Engineer: How does a nanobody grip a site made mostly of loops, where aromatic rings lie among charged side chains and polar backbone groups? The target is serine-threonine kinase receptor-associated protein.

Target sequence: ARLTIDLIAGHSSAIKKSLWCNDDSQILSAAEDKTVRLWDSRSMEEVKTLTFDTSVSSMEYLADGETLVITYGKTIAFYNALSLDLIKTVEAPAPINSASLHPEKDFFVAGGDDFKLYKFDYSTKEELESYKGHFGPVHCVRFSPDGELYASGSEDGTLRLWQTAVGKTYGLWKCVLPEDLGTENSEQLYSSTPEIKA

Starting nanobody: QVQLVESGGGLVQAGGSLRLSCAASGFTVSTSSMGWYRQAPGKQRELVAAILDDGELLYADFVKGRFTISRGNAKNTVYLQMNSLSVEDTAVYYCATYMRASPSERPRFYWGQGTQVTVSS

Predicted complex (target, then binder):
Amino acid sequence: ARLTIDLIAGHSSAIKKSLWCNDDSQILSAAEDKTVRLWDSRSMEEVKTLTFDTSVSSMEYLADGETLVITYGKTIAFYNALSLDLIKTVEAPAPINSASLHPEKDFFVAGGDDFKLYKFDYSTKEELESYKGHFGPVHCVRFSPDGELYASGSEDGTLRLWQTAVGKTYGLWKCVLPEDLGTENSEQLYSSTPEIKA
Amino acid sequence: QVQLVESGGGLVQAGGSLRLSCAASGFTVSTSSMGWYRQAPGKQRELVAAILDDGELLYADFVKGRFTISRGNAKNTVYLQMNSLSVEDTAVYYCATYMRASPSERPRFYWGQGTQVTVSS
Repeated sequence: ARLTIDLIAGHSSAIKKSLWCNDDSQILSAAEDKTVRLWDSRSMEEVKTLTFDTSVSSMEYLADGETLVITYGKTIAFYNALSLDLIKTVEAPAPINSASLHPEKDFFVAGGDDFKLYKFDYSTKEELESYKGHFGPVHCVRFSPDGELYASGSEDGTLRLWQTAVGKTYGLWKCVLPEDLGTENSEQLYSSTPEIKA
Repeated sequence: QVQLVESGGGLVQAGGSLRLSCAASGFTVSTSSMGWYRQAPGKQRELVAAILDDGELLYADFVKGRFTISRGNAKNTVYLQMNSLSVEDTAVYYCATYMRASPSERPRFYWGQGTQVTVSS
């Protein structure tokens, strides 16, 4: 429906993010009151509240429904998506605006105010590498659903695509970086009969 | 007051070279992230090159090794050396920095007025 069905009143400041979760039975919201709150979508009752030192900068709910990624300040935090119990935290060298966990849950990427993209090992929490790909704060990062690529968006006005595994090329209809297309296999990509992935 | 003034544009034959300069005032170039953007007629402004405050270099994919960004230590100036120019490089080139002007302000981009580069075939 296009009309307001219900009103949730529980945050004390601007709500900046919301998402459906847990088979659409619940809603998560994040606000400038430094909380993330879980609501039952049918009763509209608050189920749980998480409180942070600073405002949350991003939330990602993984497609398998098991993990919630929250960023705030320099912290990237991982929660069990059902219980909202904390799994782990990782501290970045600079404030983080967005993070995304690879679908295989082996590593994650993050970006923030120092213009960099970071790649961290999920199990060890160690920084694996960082990339100098933007001339301005990174505001969003997200893995593709199959985990083969990730995208980053920045204040510098660019959206960039990154290969998750260096040198891996499928020769398929998938999106690749423009320079890869211009130099080698652009005709092969157009001639292939696509296999449906969605 | 943060100000950026570009110079060094002009008309050049394809295959030629130009060196653009961006003189900065109101802040120190050697410890700031600095960038060059360009805007061709009918197109959106696009990032060409940047040198970050830690010395890391960024180049747009279309640069393909032809351009080099650098700083002038004593001159508070950033440069863009452009070699092997083609007609597709014809644009107004802008110098930019992302910074806060005072402790109470949020960071934002500051832009120069631009310098025209025209590449003839």

Analyst: It has to cover nonpolar surface without stranding polar groups away from water. The structures and outcomes here are all computed, so experiments might show something different. Numbering is sequential along each chain and follows no antibody scheme.

At the start, the binder's S33, A50, L52 and F109 gather around the target's F135. Framework residue Y37 joins them and also hydrogen bonds to the backbone of target D156. This design is the current lead.

Engineer: What happens in the first step, L52P in CDR2?

Analyst: It ranks worse. The binder's L52 rests against the target's K132 and F135, and with proline there is no reliable placement of the nanobody. Proline has less reach and restricts the backbone, so lost packing or a distorted loop could be responsible. Leucine stays.

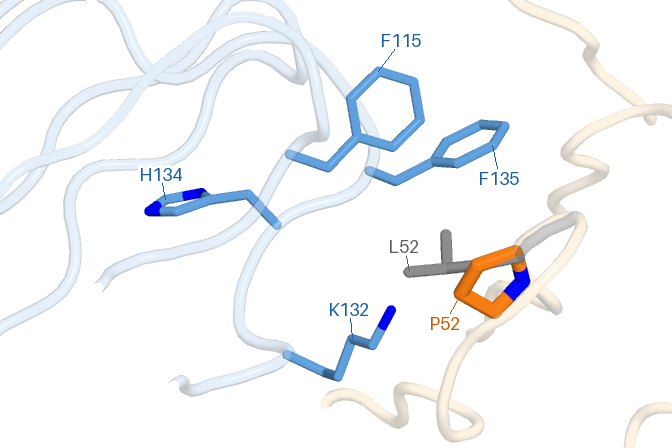
L52P laid onto the earlier pose, with the old side chain gray, the new one orange and target residues F115, K132, H134 and F135 blue. In every panel, a dashed line is a polar contact in that particular model; the description keeps to bonds found in a majority of the models.

Engineer: And L58H, further along CDR2?

Analyst: Computed binding goes down. The binder's L58 lies against G133 and H134 of the target. The histidine variant has no trustworthy pose, so I can only infer that a rigid, more polar ring suits this stretch of loop less well than leucine.

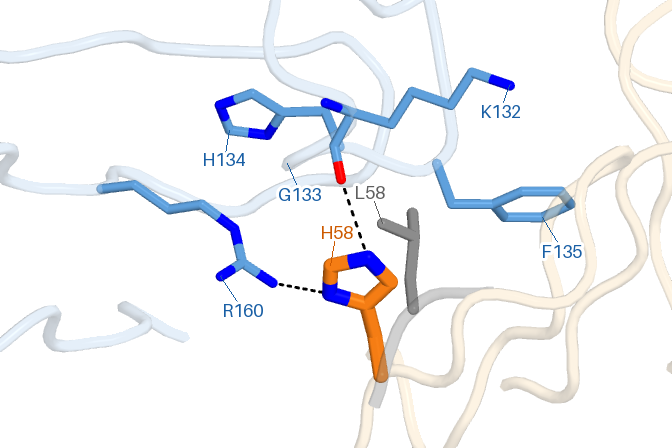
L58H with target residues K132, G133, H134, F135 and R160.

Engineer: What about two CDR2 mutations together, D54T and L58Q?

Analyst: The pair is computed to be unfavorable, and neither is kept. In the current lead, D54 only grazes the target's K132, while L58 covers target G133 and H134. The variant cannot be placed with confidence. Removing a negative charge near lysine could hurt, as could swapping leucine for a polar amide, but this step cannot separate them.

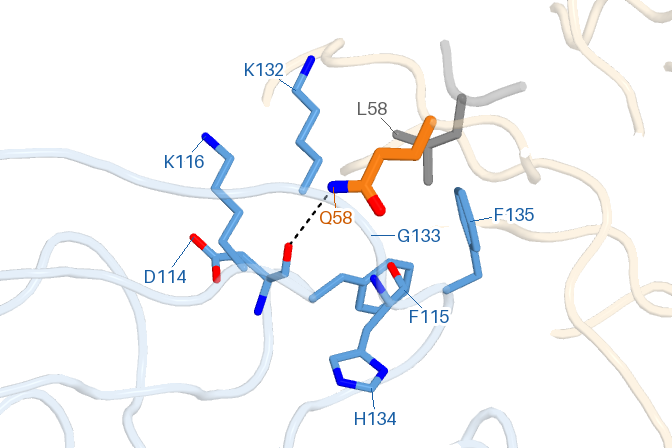
L58Q with nearby target residues, including K132, G133, H134 and F135.

Engineer: How does E56T fare in the same loop?

Analyst: It ranks better and becomes the current lead. Glutamate and threonine both make only marginal contact with the target's K132, so the local contacts do not explain the gain. The nanobody does settle into a different pose.

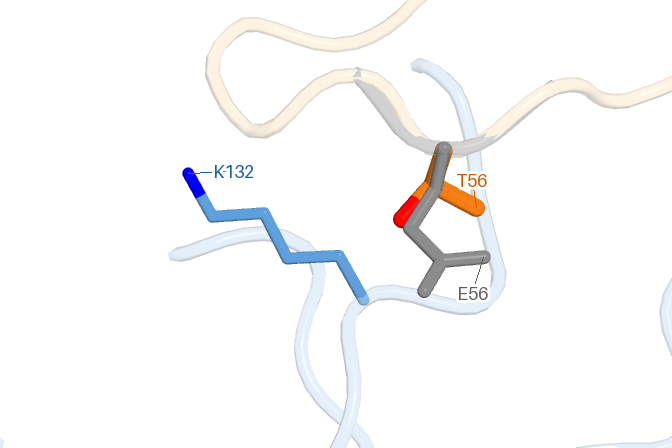
E56T near target K132, with the old binder laid onto the new pose.

Engineer: With T56 in place, what does L58N do?

Analyst: The predicted effect is negative. In the current lead, L58 spans the target's G133, H134 and F135. Asparagine instead hydrogen bonds to the G133 backbone and to target R160. The pose moves, bringing the binder's D54 and T56 against target K132, with D54 forming a salt bridge. These additions apparently fail to repay the lost nonpolar packing, perhaps because polar groups must shed water to pair up. That reading also fits the histidine and glutamine variants, and L58 stays.

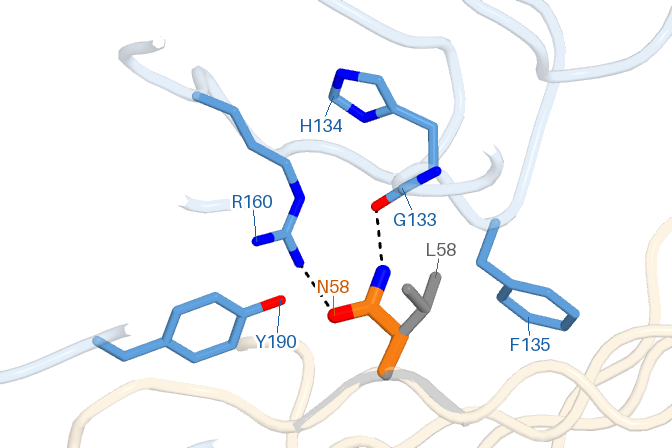
L58N with target residues G133, H134, F135, R160 and Y190, the old binder laid onto the new pose.

Engineer: What is the result of G35V, in CDR1?

Analyst: It is predicted to be severely damaging. The binder's G35 sits just within reach of target F135, and the valine variant finds no convincing pose. Glycine's lack of a side chain probably leaves room for the target's ring, which a branched residue would crowd. The current lead keeps glycine.

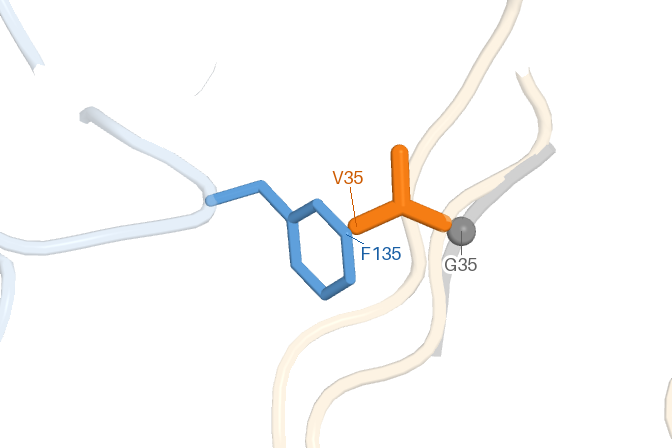
G35V laid onto the earlier pose beside target F135.

Engineer: And S33H in CDR1 combined with Y59N in CDR2?

Analyst: Computed binding goes up, and both mutations enter the current lead. Where S33 contacts the target's F135, H33 reaches both F135 and F115. The binder's Y59 has no consistent partner, and N59 only brushes target L172. Elsewhere, binder D61 comes to rest on L172, and the salt bridge to target K132 passes from binder D53 to D54. A histidine ring touching two phenylalanines is an appealing explanation, though this step alone cannot assign the credit.

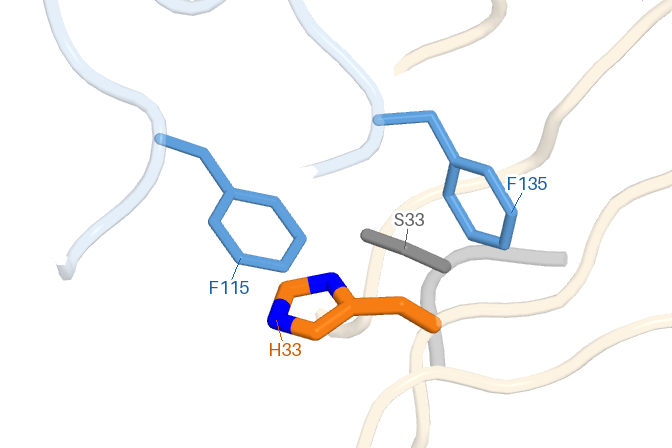
S33H with target residues F115 and F135.

Engineer: What comes of H33P with L52M?

Analyst: That combination ranks worse, so H33 and L52 remain. P33 still touches the target's F115 and F135. M52 keeps leucine's contacts with target K132 and F135 and adds F115, while the pose shifts and binder D53 regains its salt bridge to K132. Nothing in these contacts accounts for the decline. Proline's backbone constraint or methionine's flexibility might carry a cost.

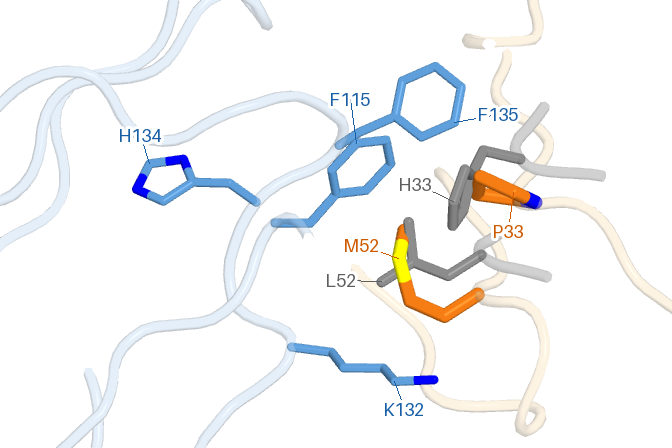
H33P and L52M with target residues F115, K132, H134 and F135.

Engineer: What does M34F do in CDR1?

Analyst: It is predicted to be tolerated, ranking about level with the current lead, which keeps methionine. Either residue only skims the target's F135. The pose changes and binder D61 leaves target L172, with little net effect. Position 34 seems to contribute little directly to the interface.

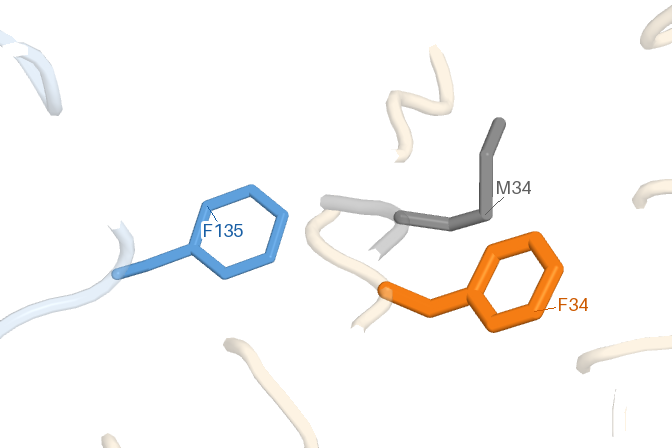
M34F near target F135.

Engineer: And N59Y, which restores the starting residue there?

Analyst: Computed binding is essentially unchanged, and N59 stays. A glancing contact with target L172 gives way to an equally faint one with target R160, and binder D61 again loses L172. This helps interpret the earlier pair: with H33 present, the choice between these residues at 59 hardly matters, so S33H probably supplies that gain.

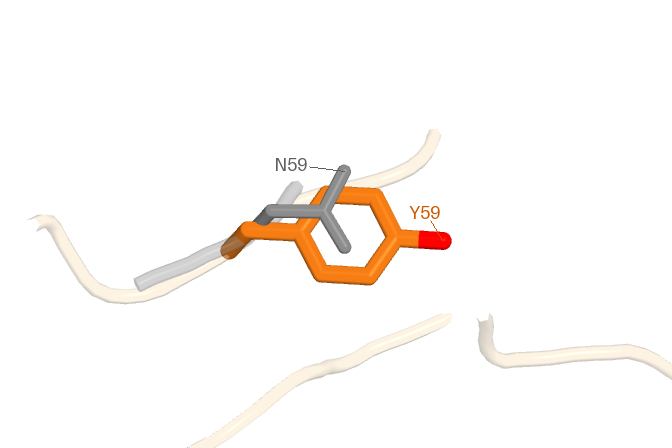
N59Y, with no target residue close enough to be drawn.

Engineer: How does G35Y come out?

Analyst: It ranks far worse and is set aside. Glycine's light contact with target F135 is replaced by a complex too uncertain to interpret. An aromatic partner for phenylalanine sounds attractive, but tyrosine and valine are both strongly unfavorable here, which suggests that the position's value lies in the space it leaves.

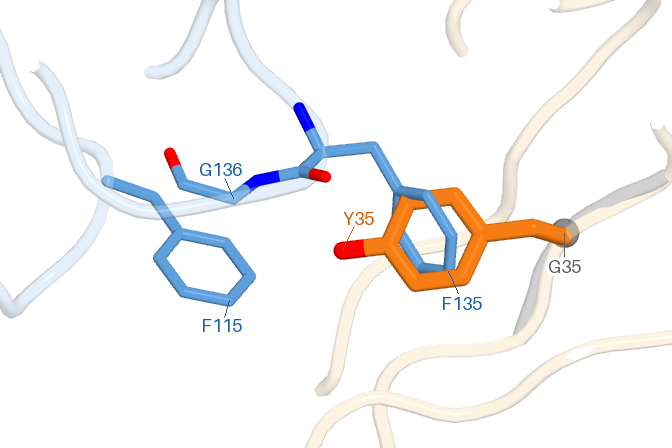
G35Y laid onto the earlier pose, with target residues F115, F135 and G136.

Engineer: What about F109Y, in CDR3?

Analyst: This mutation is predicted to be advantageous and joins the current lead. The binder's F109 lies against the target's F135 and E155. Tyrosine preserves both contacts and adds hydrogen bonds to the backbone of target F135 and D156, although binder D61 loses its hold on target L172. The likely benefit is that the hydroxyl finds polar partners while the ring goes on packing. In L58N, by contrast, the hydrogen bonds come at the expense of packing.

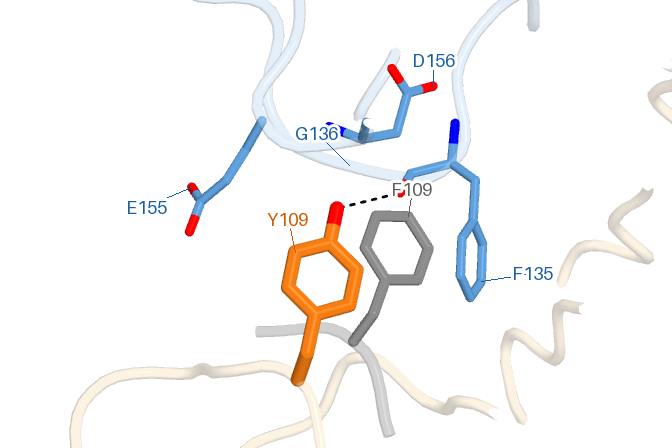
F109Y with target residues F135, G136, E155 and D156.

Engineer: Back in CDR2, what is the effect of L52D?

Analyst: Computed binding goes down sharply. Leucine contacts both K132 and F135 of the target. In a shifted pose, aspartate stays against K132 and forms a salt bridge with it, but loses F135. The charge pair seems a poor substitute for nonpolar cover on that ring. Together with the proline result, this argues for leucine's reach as well as its hydrophobicity, and L52 is retained.

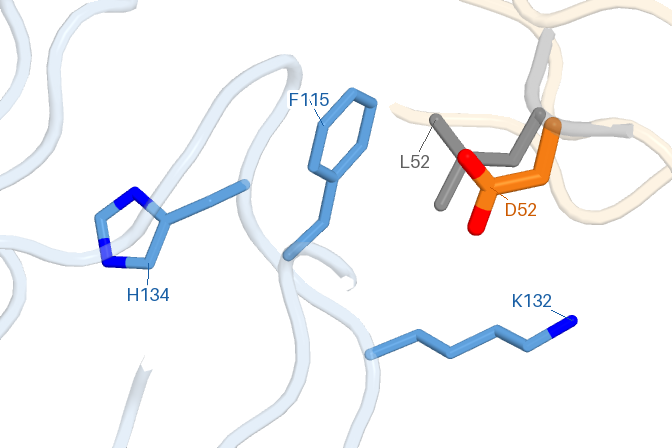
L52D with target residues F115, K132 and H134, the old binder laid onto the new pose.

Engineer: And Y98R, in CDR3?

Analyst: It is computed to be strongly unfavorable. The binder's Y98 sits against the target's F115 and P137. Arginine keeps P137 and makes a salt bridge with target E155, but the pose moves and the F115 contact disappears. Here too, a new charge pair appears unable to replace packing against a phenylalanine, so tyrosine stays.

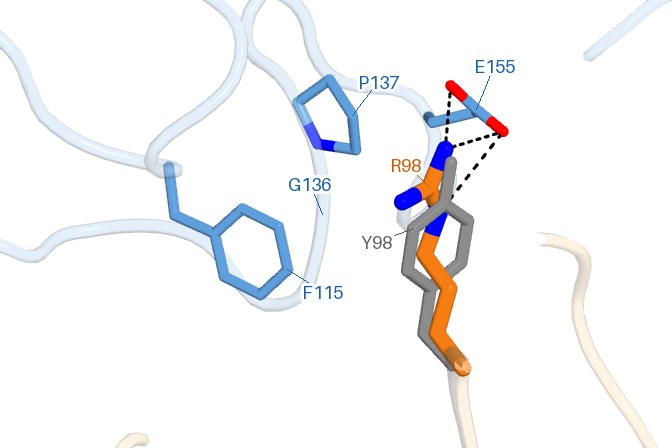
Y98R with target residues F115, G136, P137 and E155, the old binder laid onto the new pose.

Engineer: What does Y98K give at the same position?

Analyst: The predicted effect is negative and large. No dependable pose emerges, so I cannot say whether lysine reaches the target's E155. Both basic residues fall well short of tyrosine, plausibly because a long, charged chain cannot match a broad ring against target F115 and P137.

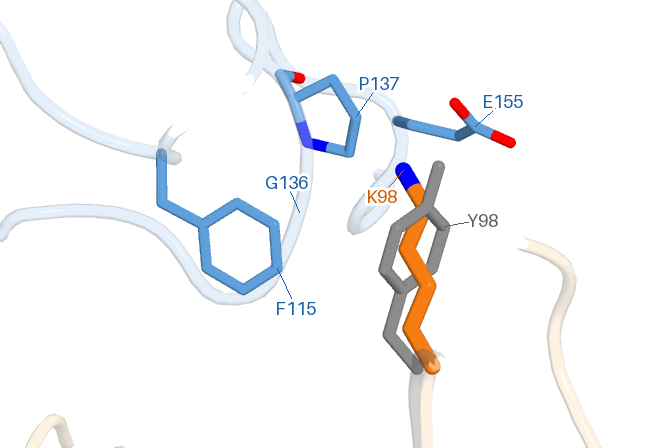
Y98K laid onto the earlier pose, with target residues F115, G136, P137 and E155.

Engineer: Which design is best overall?

Analyst: The one carrying S33H, E56T, Y59N and F109Y. It ranks far better than the start, though its predicted interface is only moderately confident.

Its sequence is: QVQLVESGGGLVQAGGSLRLSCAASGFTVSTSHMGWYRQAPGKQRELVAAILDDGTLLNADFVKGRFTISRGNAKNTVYLQMNSLSVEDTAVYYCATYMRASPSERPRYYWGQGTQVTVSS

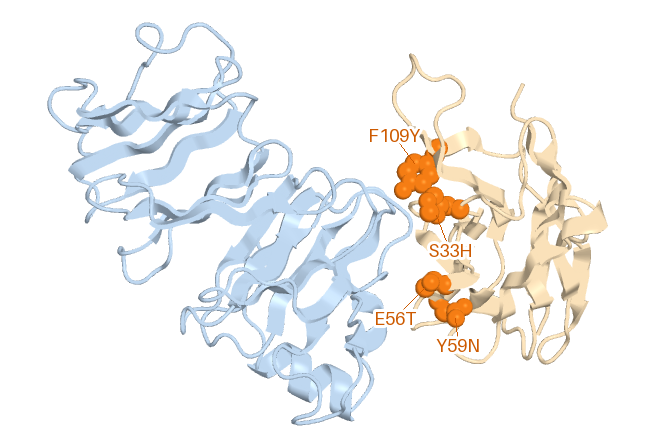
The whole final complex, with the target pale blue, the binder pale orange and the side chains that differ from the start as orange spheres.

Engineer: So what does this target want from a binder?

Analyst: The predictions favor a largely nonpolar and aromatic pocket around the target's F135, formed by the binder's H33, Y37, L47, A50, L52, L58, A96 and Y109, with G35 apparently leaving room for the ring. Among the residues compared, leucine is preferred at 52 and 58. Rings suit the neighboring surface, with H33 reaching target F115 and Y98 covering target F115 and P137.

Polar contacts look most useful when they accompany that packing. The binder's Y37 and Y109 hydrogen bond to the target's backbone while their rings touch F135, and binder D54 pairs with target K132. Threonine is favored over glutamate at 56 for reasons that remain unclear, while 34 and 59 tolerate the alternatives seen here.

The predictions argue against bulk at 35, proline at 52 and polar replacements at 58. They also strongly disfavor giving up contact with the target's phenylalanines for a salt bridge at binder position 52 or 98.